The target is a cystatin domain-containing protein from a bdelloid rotifer. The site combines part of a helix, neighbouring strands and exposed loops, and the binder is a 115-residue nanobody.

Target sequence: MSSEKDPAAHKQPEVHKPRMCGGITGLRPVNEDDLQIWDMYKQHLEKKIQDQFKVPTSHKLKPVQVATQVVAGMNYFFKVELPDKKYATARVYHVPWQQDTHGKAEQVAVHAKLSDSPTEDLGHF

Starting nanobody: QLQLVESGGGLVQAGGSMRLSCAASRNIPLNYMGWHRQAPGKQRELVAYIAEGSTYYADSVKGRFTISRDNTKNTVYLQMNSLKVEDTAVYYCAAFSFRKGEAYWGQGTQVTVSS

The predicted pose of the binder on its target:
Amino acid sequence: MSSEKDPAAHKQPEVHKPRMCGGITGLRPVNEDDLQIWDMYKQHLEKKIQDQFKVPTSHKLKPVQVATQVVAGMNYFFKVELPDKKYATARVYHVPWQQDTHGKAEQVAVHAKLSDSPTEDLGHF
Amino acid sequence: QLQLVESGGGLVQAGGSMRLSCAASRNIPLNYMGWHRQAPGKQRELVAYIAEGSTYYADSVKGRFTISRDNTKNTVYLQMNSLKVEDTAVYYCAAFSFRKGEAYWGQGTQVTVSS
């Protein structure tokens, strides 16, 4: 085992992190199209958020804001309302032309930081 | 049902320019539109696409190719300048609809760049 930091130590082995190509949009309220993306990855989004932030499974997770980023695919950065006016930030990397990746856990990442506002921009991750 | 209709391909000399067009046969919302290409014996690769007013280009075409979209006609264009022999490929239009959960592909148009 290497004592060097390998890529896996940065949570890269569990998720795809696309090469950055463009800027992230400003946050906006989710729309019906965004909810289609949310629903496609919902199982993994909910489990990862619930496990990471100890959210009861009885609490309905609701994405309220989203920012997007054009890459070799599309990044969706969802703000997700949690109890006590906290917000998780979750990324979905959606590649429309790669159907074998649709709905997969590797396309979902959750930011380590909770936000106190649905509009806090945490940037790319 | 939905068809993507490509036009504009053909033969061009190296250093030349060519413009590809792709129109959707129906006016439904398409969230992504773009171009892929496949050279003989190679895997199909993403060339460029446009979504939500933002664009993406493969490194091999940056600065030479420009994608644009006319949302009123669900039509996407690829302006290809400074063409190289390596750009020879079948170019496929692709689009994606979130509401249908489906990707759509055109039949492809041949671009041949002669030296």

Nothing here was measured: structures and binding outcomes alike are computational predictions. Residues are numbered sequentially along each chain, not by an antibody scheme. Every swap is made in the binder, on the best design so far, called the incumbent.

## Design 1

Problem: What does Tyr56Thr, in CDR2, do to predicted affinity?

Solution: Predicted affinity decreases sharply. Tyr56 lies against the target's Cys21, Val71 and Ala72, and with threonine no reliable complex is modelled. A short side chain probably cannot cover this nonpolar patch.

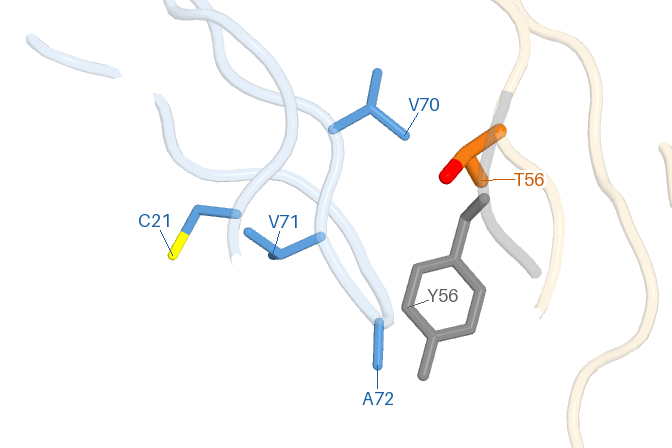
Tyr56Thr beside target Cys21, Val71 and Ala72, with the old side chain gray, the new one orange and target residues blue. Here and below, any dashes link polar atoms that lie close in one sampled model; the description keeps to bonds found in a majority of the models.

## Design 2

Problem: How does Glu52Tyr, which removes a CDR2 charge, rank?

Solution: It ranks about level, so the incumbent stays. Glutamate forms a salt bridge with target Arg28 and a hydrogen bond to Thr68, while tyrosine rests against target Asp33, Met74 and Tyr76. The new packing may offset the lost polar bonds.

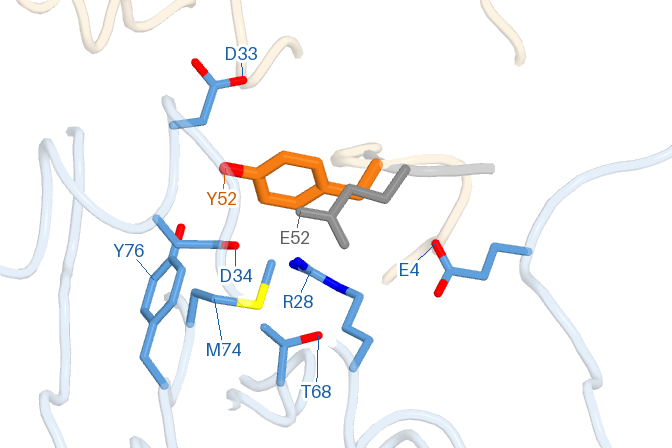
Glu52Tyr among target Arg28, Asp33, Thr68, Met74 and Tyr76.

## Design 3

Problem: Tyr56Ile puts a branched hydrocarbon in CDR2. What follows?

Solution: The design ranks far lower. Contacts with target Cys21, Val71 and Ala72 give way to an uncertain placement, suggesting that hydrophobicity alone cannot replace the ring.

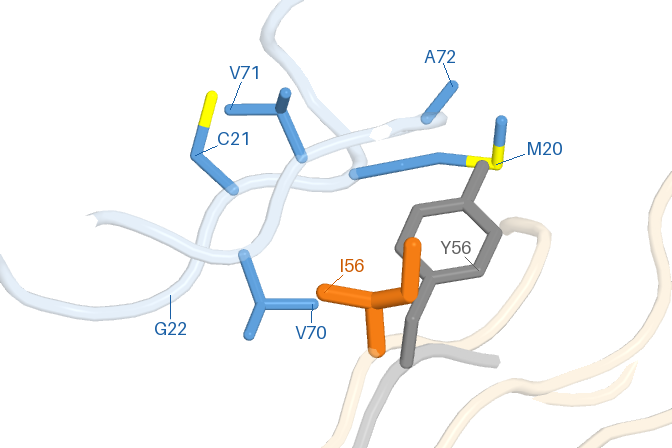
Tyr56Ile near target Cys21, Val70, Val71 and Ala72.

## Design 4

Problem: How do Ala95Trp and Phe96Lys fare together in CDR3?

Solution: They are predicted to destabilize the complex severely. Ala95 has no consistent target contact, whereas Phe96 meets target His94, Pro96 and His102. The variant cannot be placed reliably, and either the added bulk or the added charge could be responsible.

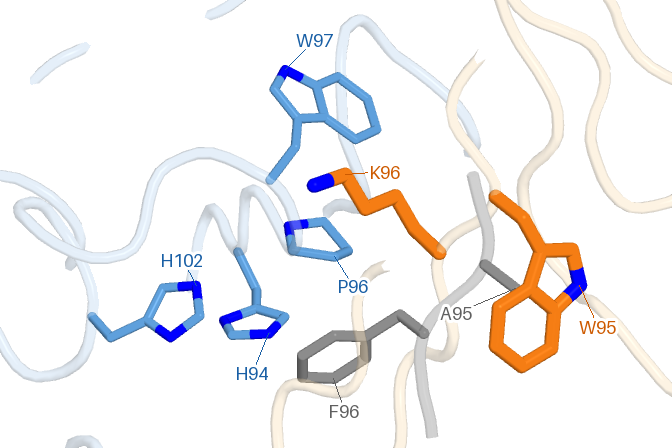
Ala95Trp and Phe96Lys with target His94, Pro96, Trp97 and His102.

## Design 5

Problem: What comes of pairing Ser54Gly in CDR2 with Ala103Phe in CDR3?

Solution: Predicted affinity increases, and both swaps enter the incumbent. Ala103 only grazes target Pro96, Trp97 and Gln99, but phenylalanine settles against the first two. Glycine loosens position 54's contact with target Val70, which binder Tyr56 now reaches, and binder Tyr49 loses its packing with target Trp97. Ring-against-ring contact is a plausible source of the gain, though neither swap is tested alone.

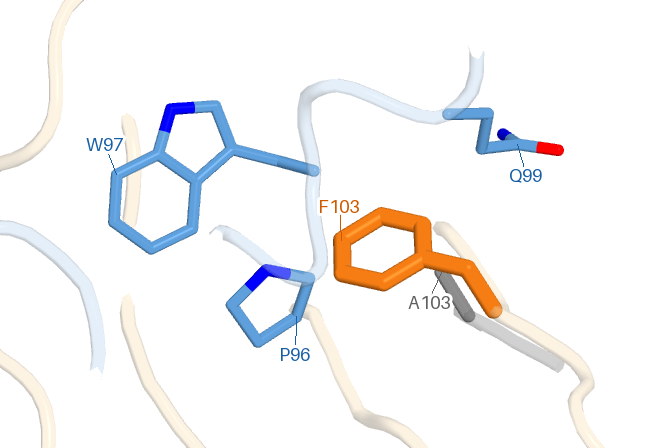
Ala103Phe beside target Pro96, Trp97 and Gln99.

## Design 6

Problem: Where does Tyr49Lys, in CDR2, rank?

Solution: Far below the incumbent. Tyr49 presses against target Val70 and Val71 and hydrogen-bonds to the backbone of Val71 and Gly73. Lysine yields no dependable complex, perhaps because a flexible, charged chain cannot supply both flat packing and a well-placed hydrogen bond.

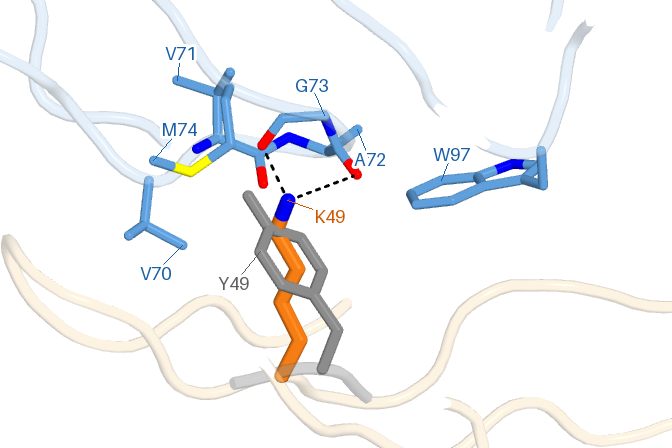
Tyr49Lys near target Val70, Val71, Gly73 and Trp97.

## Design 7

Problem: Gly53Arg in CDR2 and Phe103Trp in CDR3 both add bulk. What is the effect?

Solution: Predicted affinity decreases steeply. Gly53 skims target Thr25, Thr68 and Val70, and Phe103 sits against target Pro96 and Trp97. The variant has no clear binding arrangement, and crowding at either position could be the cause.

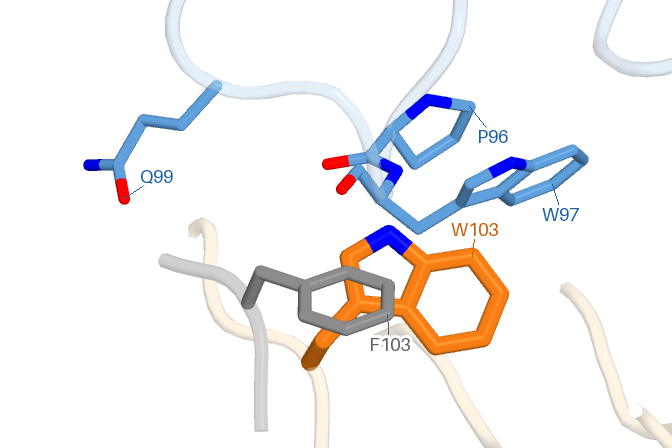
Phe103Trp with target Pro96, Trp97 and Gln99.

## Design 8

Problem: What happens when Tyr56Asp brings an acid into CDR2?

Solution: The design ranks much lower. Tyr56 now spans target Cys21, Val70, Val71 and Ala72, and aspartate leaves the binder's position unresolved. Shielding a carboxylate from water against these residues is probably costly.

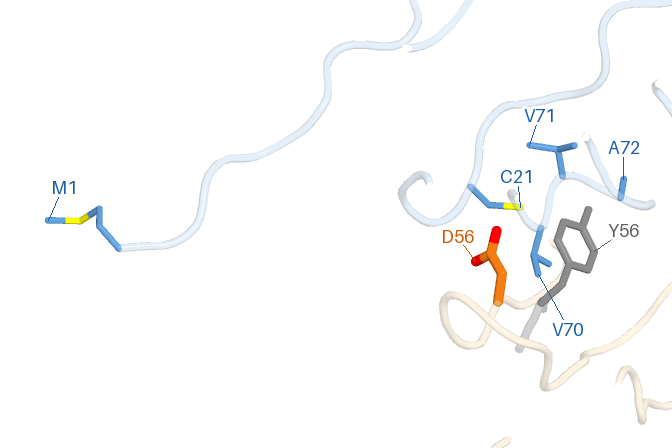
Tyr56Asp beside target Cys21, Val70, Val71 and Ala72.

## Design 9

Problem: How does Tyr49Asp, earlier in CDR2, affect the complex?

Solution: It is predicted to destabilize it greatly, and no trustworthy arrangement emerges. Aspartate seems too short to copy tyrosine's bonds to the backbone of target Val71 and Gly73. Since both charges fare badly, losing the ring and hydroxyl likely matters more than the sign of the charge.

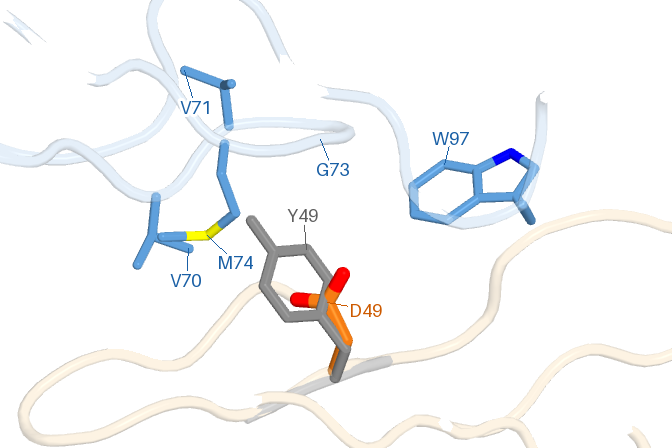
Tyr49Asp, laid onto the earlier design's pose, with target Val70, Val71 and Gly73.

## Design 10

Problem: Phe98Val shrinks a CDR3 side chain. How does it rank?

Solution: It ranks higher and becomes the incumbent. Valine keeps phenylalanine's contacts with Asp33, Gln36 and Ile37 on the target helix but gives up target Tyr76, while binder Tyr56 loses target Val70. A compact group may fit the helix more easily, but the contacts alone do not explain the gain.

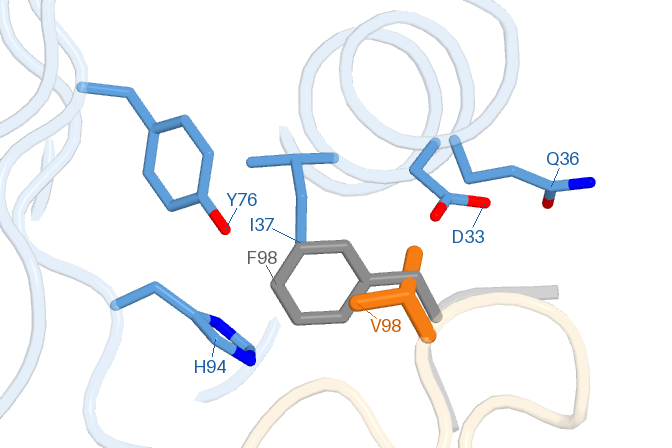
Phe98Val beside target Asp33, Gln36, Ile37 and Tyr76.

## Design 11

Problem: Phe96Tyr adds a hydroxyl in CDR3. What results?

Solution: The swap is predicted to stabilize the complex and is carried forward. The ring still meets target His94 and Pro96, leaves His102, and gains a hydrogen bond to His94. That bond, added to existing packing, is the likely benefit. Elsewhere, binder Tyr56 regains target Val70, and binder Val98 loses target Gln36.

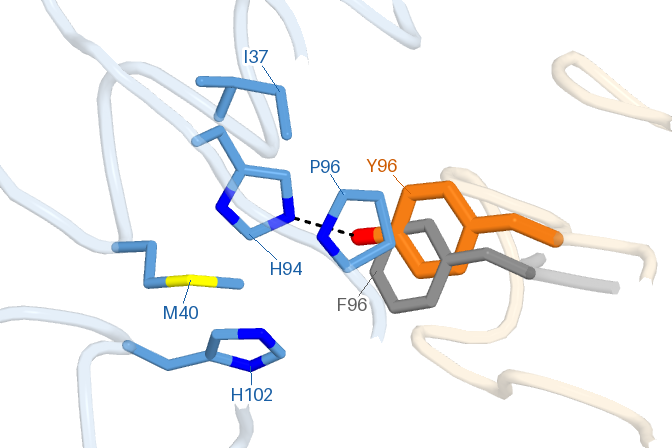
Phe96Tyr with target His94, Pro96 and His102.

## Design 12

Problem: What do Tyr96His and Arg99Gln do together in CDR3?

Solution: Predicted affinity decreases. Histidine retains target Pro96 but loses both the packing and the hydrogen bond with His94, while position 99 only brushes target Asp33 and Gln36 either way. This points toward position 96, although the lost arginine charge may also count.

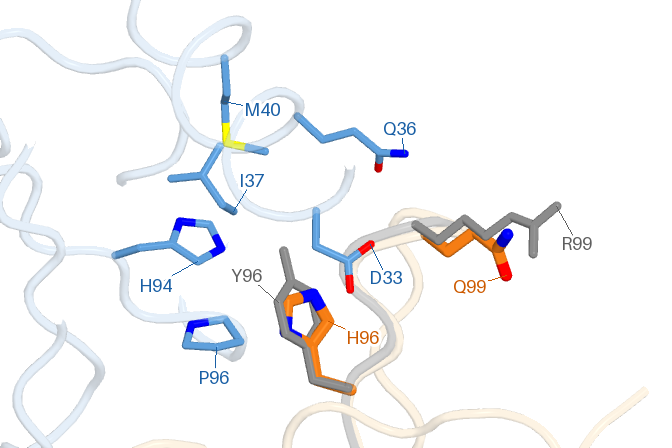
Tyr96His and Arg99Gln near target Asp33, Gln36, His94 and Pro96.

## Design 13

Problem: How does Tyr56Leu in CDR2 fare alongside Phe103Lys in CDR3?

Solution: The pair ranks far lower. Leucine keeps target Val70 and Val71 but misses Ala72. Lysine keeps target Trp97 and trades Pro96 for a hydrogen bond to Gln99. That bond apparently cannot repay the thinner nonpolar coverage at two sites.

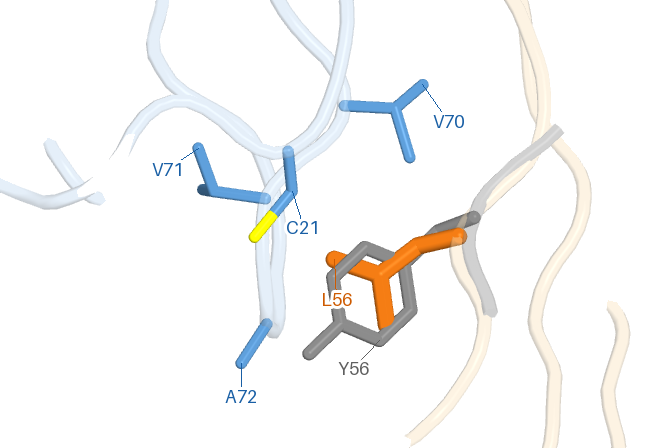
Tyr56Leu beside target Cys21, Val70, Val71 and Ala72.

## Design 14

Problem: Tyr49Lys and Tyr56Asp give CDR2 opposite charges. What is expected?

Solution: A large decrease in predicted affinity. Both rings that engage the target from Val70 to Gly73 are gone, and no convincing complex forms in the model. Nothing suggests that the charges compensate for each other.

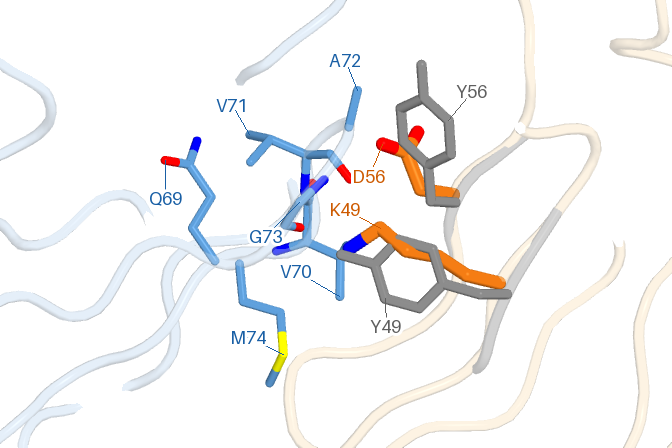
Tyr49Lys and Tyr56Asp, laid onto the earlier design's pose, with target Gln69 through Met74.

## Design 15

Problem: What follows from Tyr32Ala in CDR1 plus Val98Ile in CDR3?

Solution: Predicted affinity is essentially unchanged, and neither swap is kept. Alanine gives up contact with target Trp97, which binder Tyr49 picks up. Isoleucine reaches target Gln36 as well as Asp33 and Ile37. The swaps may each be mild, or they may cancel.

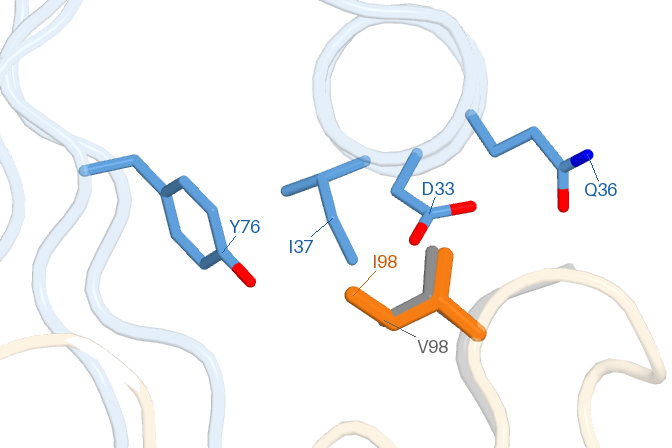
Val98Ile with target Asp33, Gln36, Ile37 and Tyr76.

## Design 16

Problem: How does Tyr56Asp alone rank on the present incumbent?

Solution: Much lower. This time aspartate is modelled against target Val70 and Val71, with a hydrogen bond to the Ala72 backbone replacing the packing there. One bond seems a poor return for losing the ring and partly burying a charge.

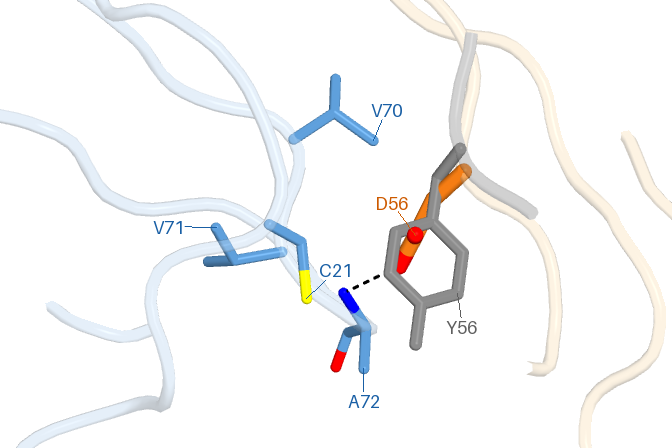
Tyr56Asp near target Cys21, Val70, Val71 and Ala72.

## Design 17

Problem: Tyr56Gln offers CDR2 a neutral amide. What does it do?

Solution: It is predicted to destabilize the complex strongly. Glutamine touches target Cys21 and Val71 but loses Val70 and Ala72. Even without a charge, a flexible polar chain appears ill suited to this patch.

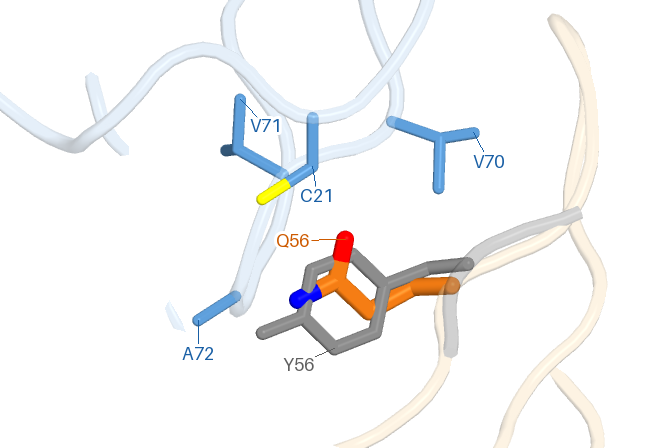
Tyr56Gln with target Cys21, Val70, Val71 and Ala72.

## Design 18

Problem: Where do Tyr49Lys and Tyr56Val, both in CDR2, place the design?

Solution: It ranks far beneath the incumbent. The tyrosines' packing and backbone bonds along target Val70 to Gly73 give way to an undetermined arrangement. Tyr49Lys alone already has such an effect, so valine's share is unknown.

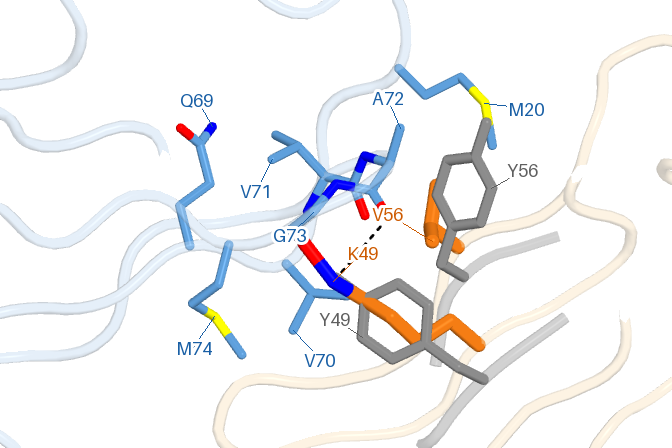
Tyr49Lys and Tyr56Val beside target Gln69 through Met74.

## Design 19

Problem: What does Tyr56Leu do by itself?

Solution: Predicted affinity decreases, and the incumbent stays. Leucine holds target Val70 and Val71 but not Ala72. The loss is milder than for the other single swaps here, possibly because leucine is nonpolar and branches farther from the backbone than isoleucine. The comparison also suggests that Phe103Lys adds to the damage in design 13.

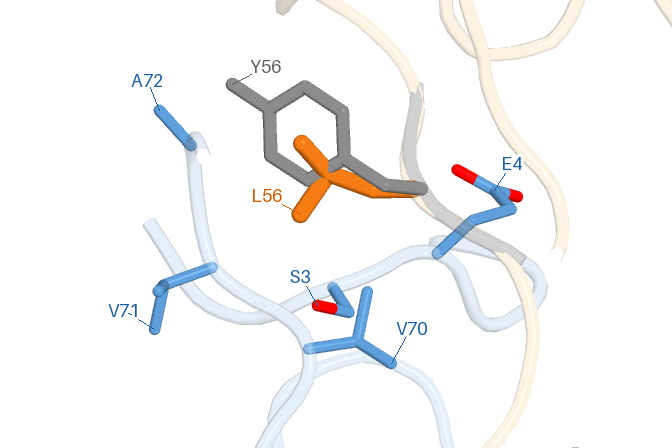
Tyr56Leu, with the old binder laid onto the new pose, near target Val70, Val71 and Ala72.

## The best design and what the target favors

Design 11 is the best overall. It carries Ser54Gly, Phe96Tyr, Phe98Val and Ala103Phe, ranks far higher than the start, and has a confidently predicted interface.

Final nanobody: QLQLVESGGGLVQAGGSMRLSCAASRNIPLNYMGWHRQAPGKQRELVAYIAEGGTYYADSVKGRFTISRDNTKNTVYLQMNSLKVEDTAVYYCAAYSVRKGEFYWGQGTQVTVSS

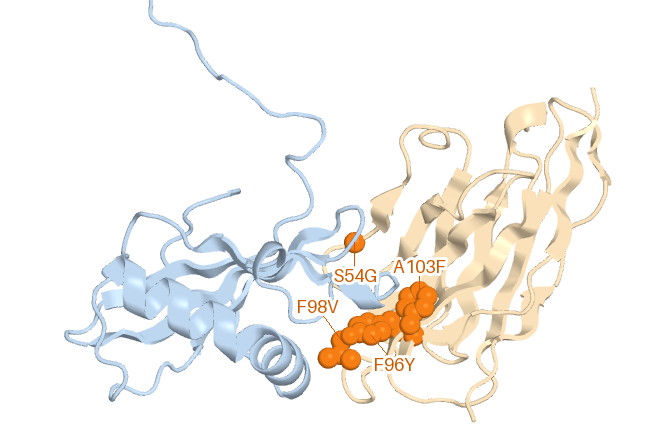
The whole final complex, with the target pale blue, the binder pale orange and side chains that differ from the start as orange spheres.

The predictions favor two binder tyrosines along the target's Val70 to Gly73 stretch: Tyr49 for packing and backbone hydrogen bonds, and Tyr56 for broad nonpolar cover. Around target His94, Pro96 and Trp97, they favor a hydrogen-bonding ring at binder position 96 and phenylalanine at 103, whose gain is seen only together with Gly54. The binder's framework residues His36, Leu46 and Trp105 also surround target Trp97. Against the target helix, a compact hydrophobic side chain at binder position 98 is preferred to phenylalanine, while binder position 52 accepts either glutamate or tyrosine.

The predictions argue against a charge at binder position 49, against small, polar or aliphatic substitutes at 56, and against lysine at 103. They also disfavor Ala95Trp with Phe96Lys, Gly53Arg with Phe103Trp, and Tyr96His with Arg99Gln, each judged only as a pair.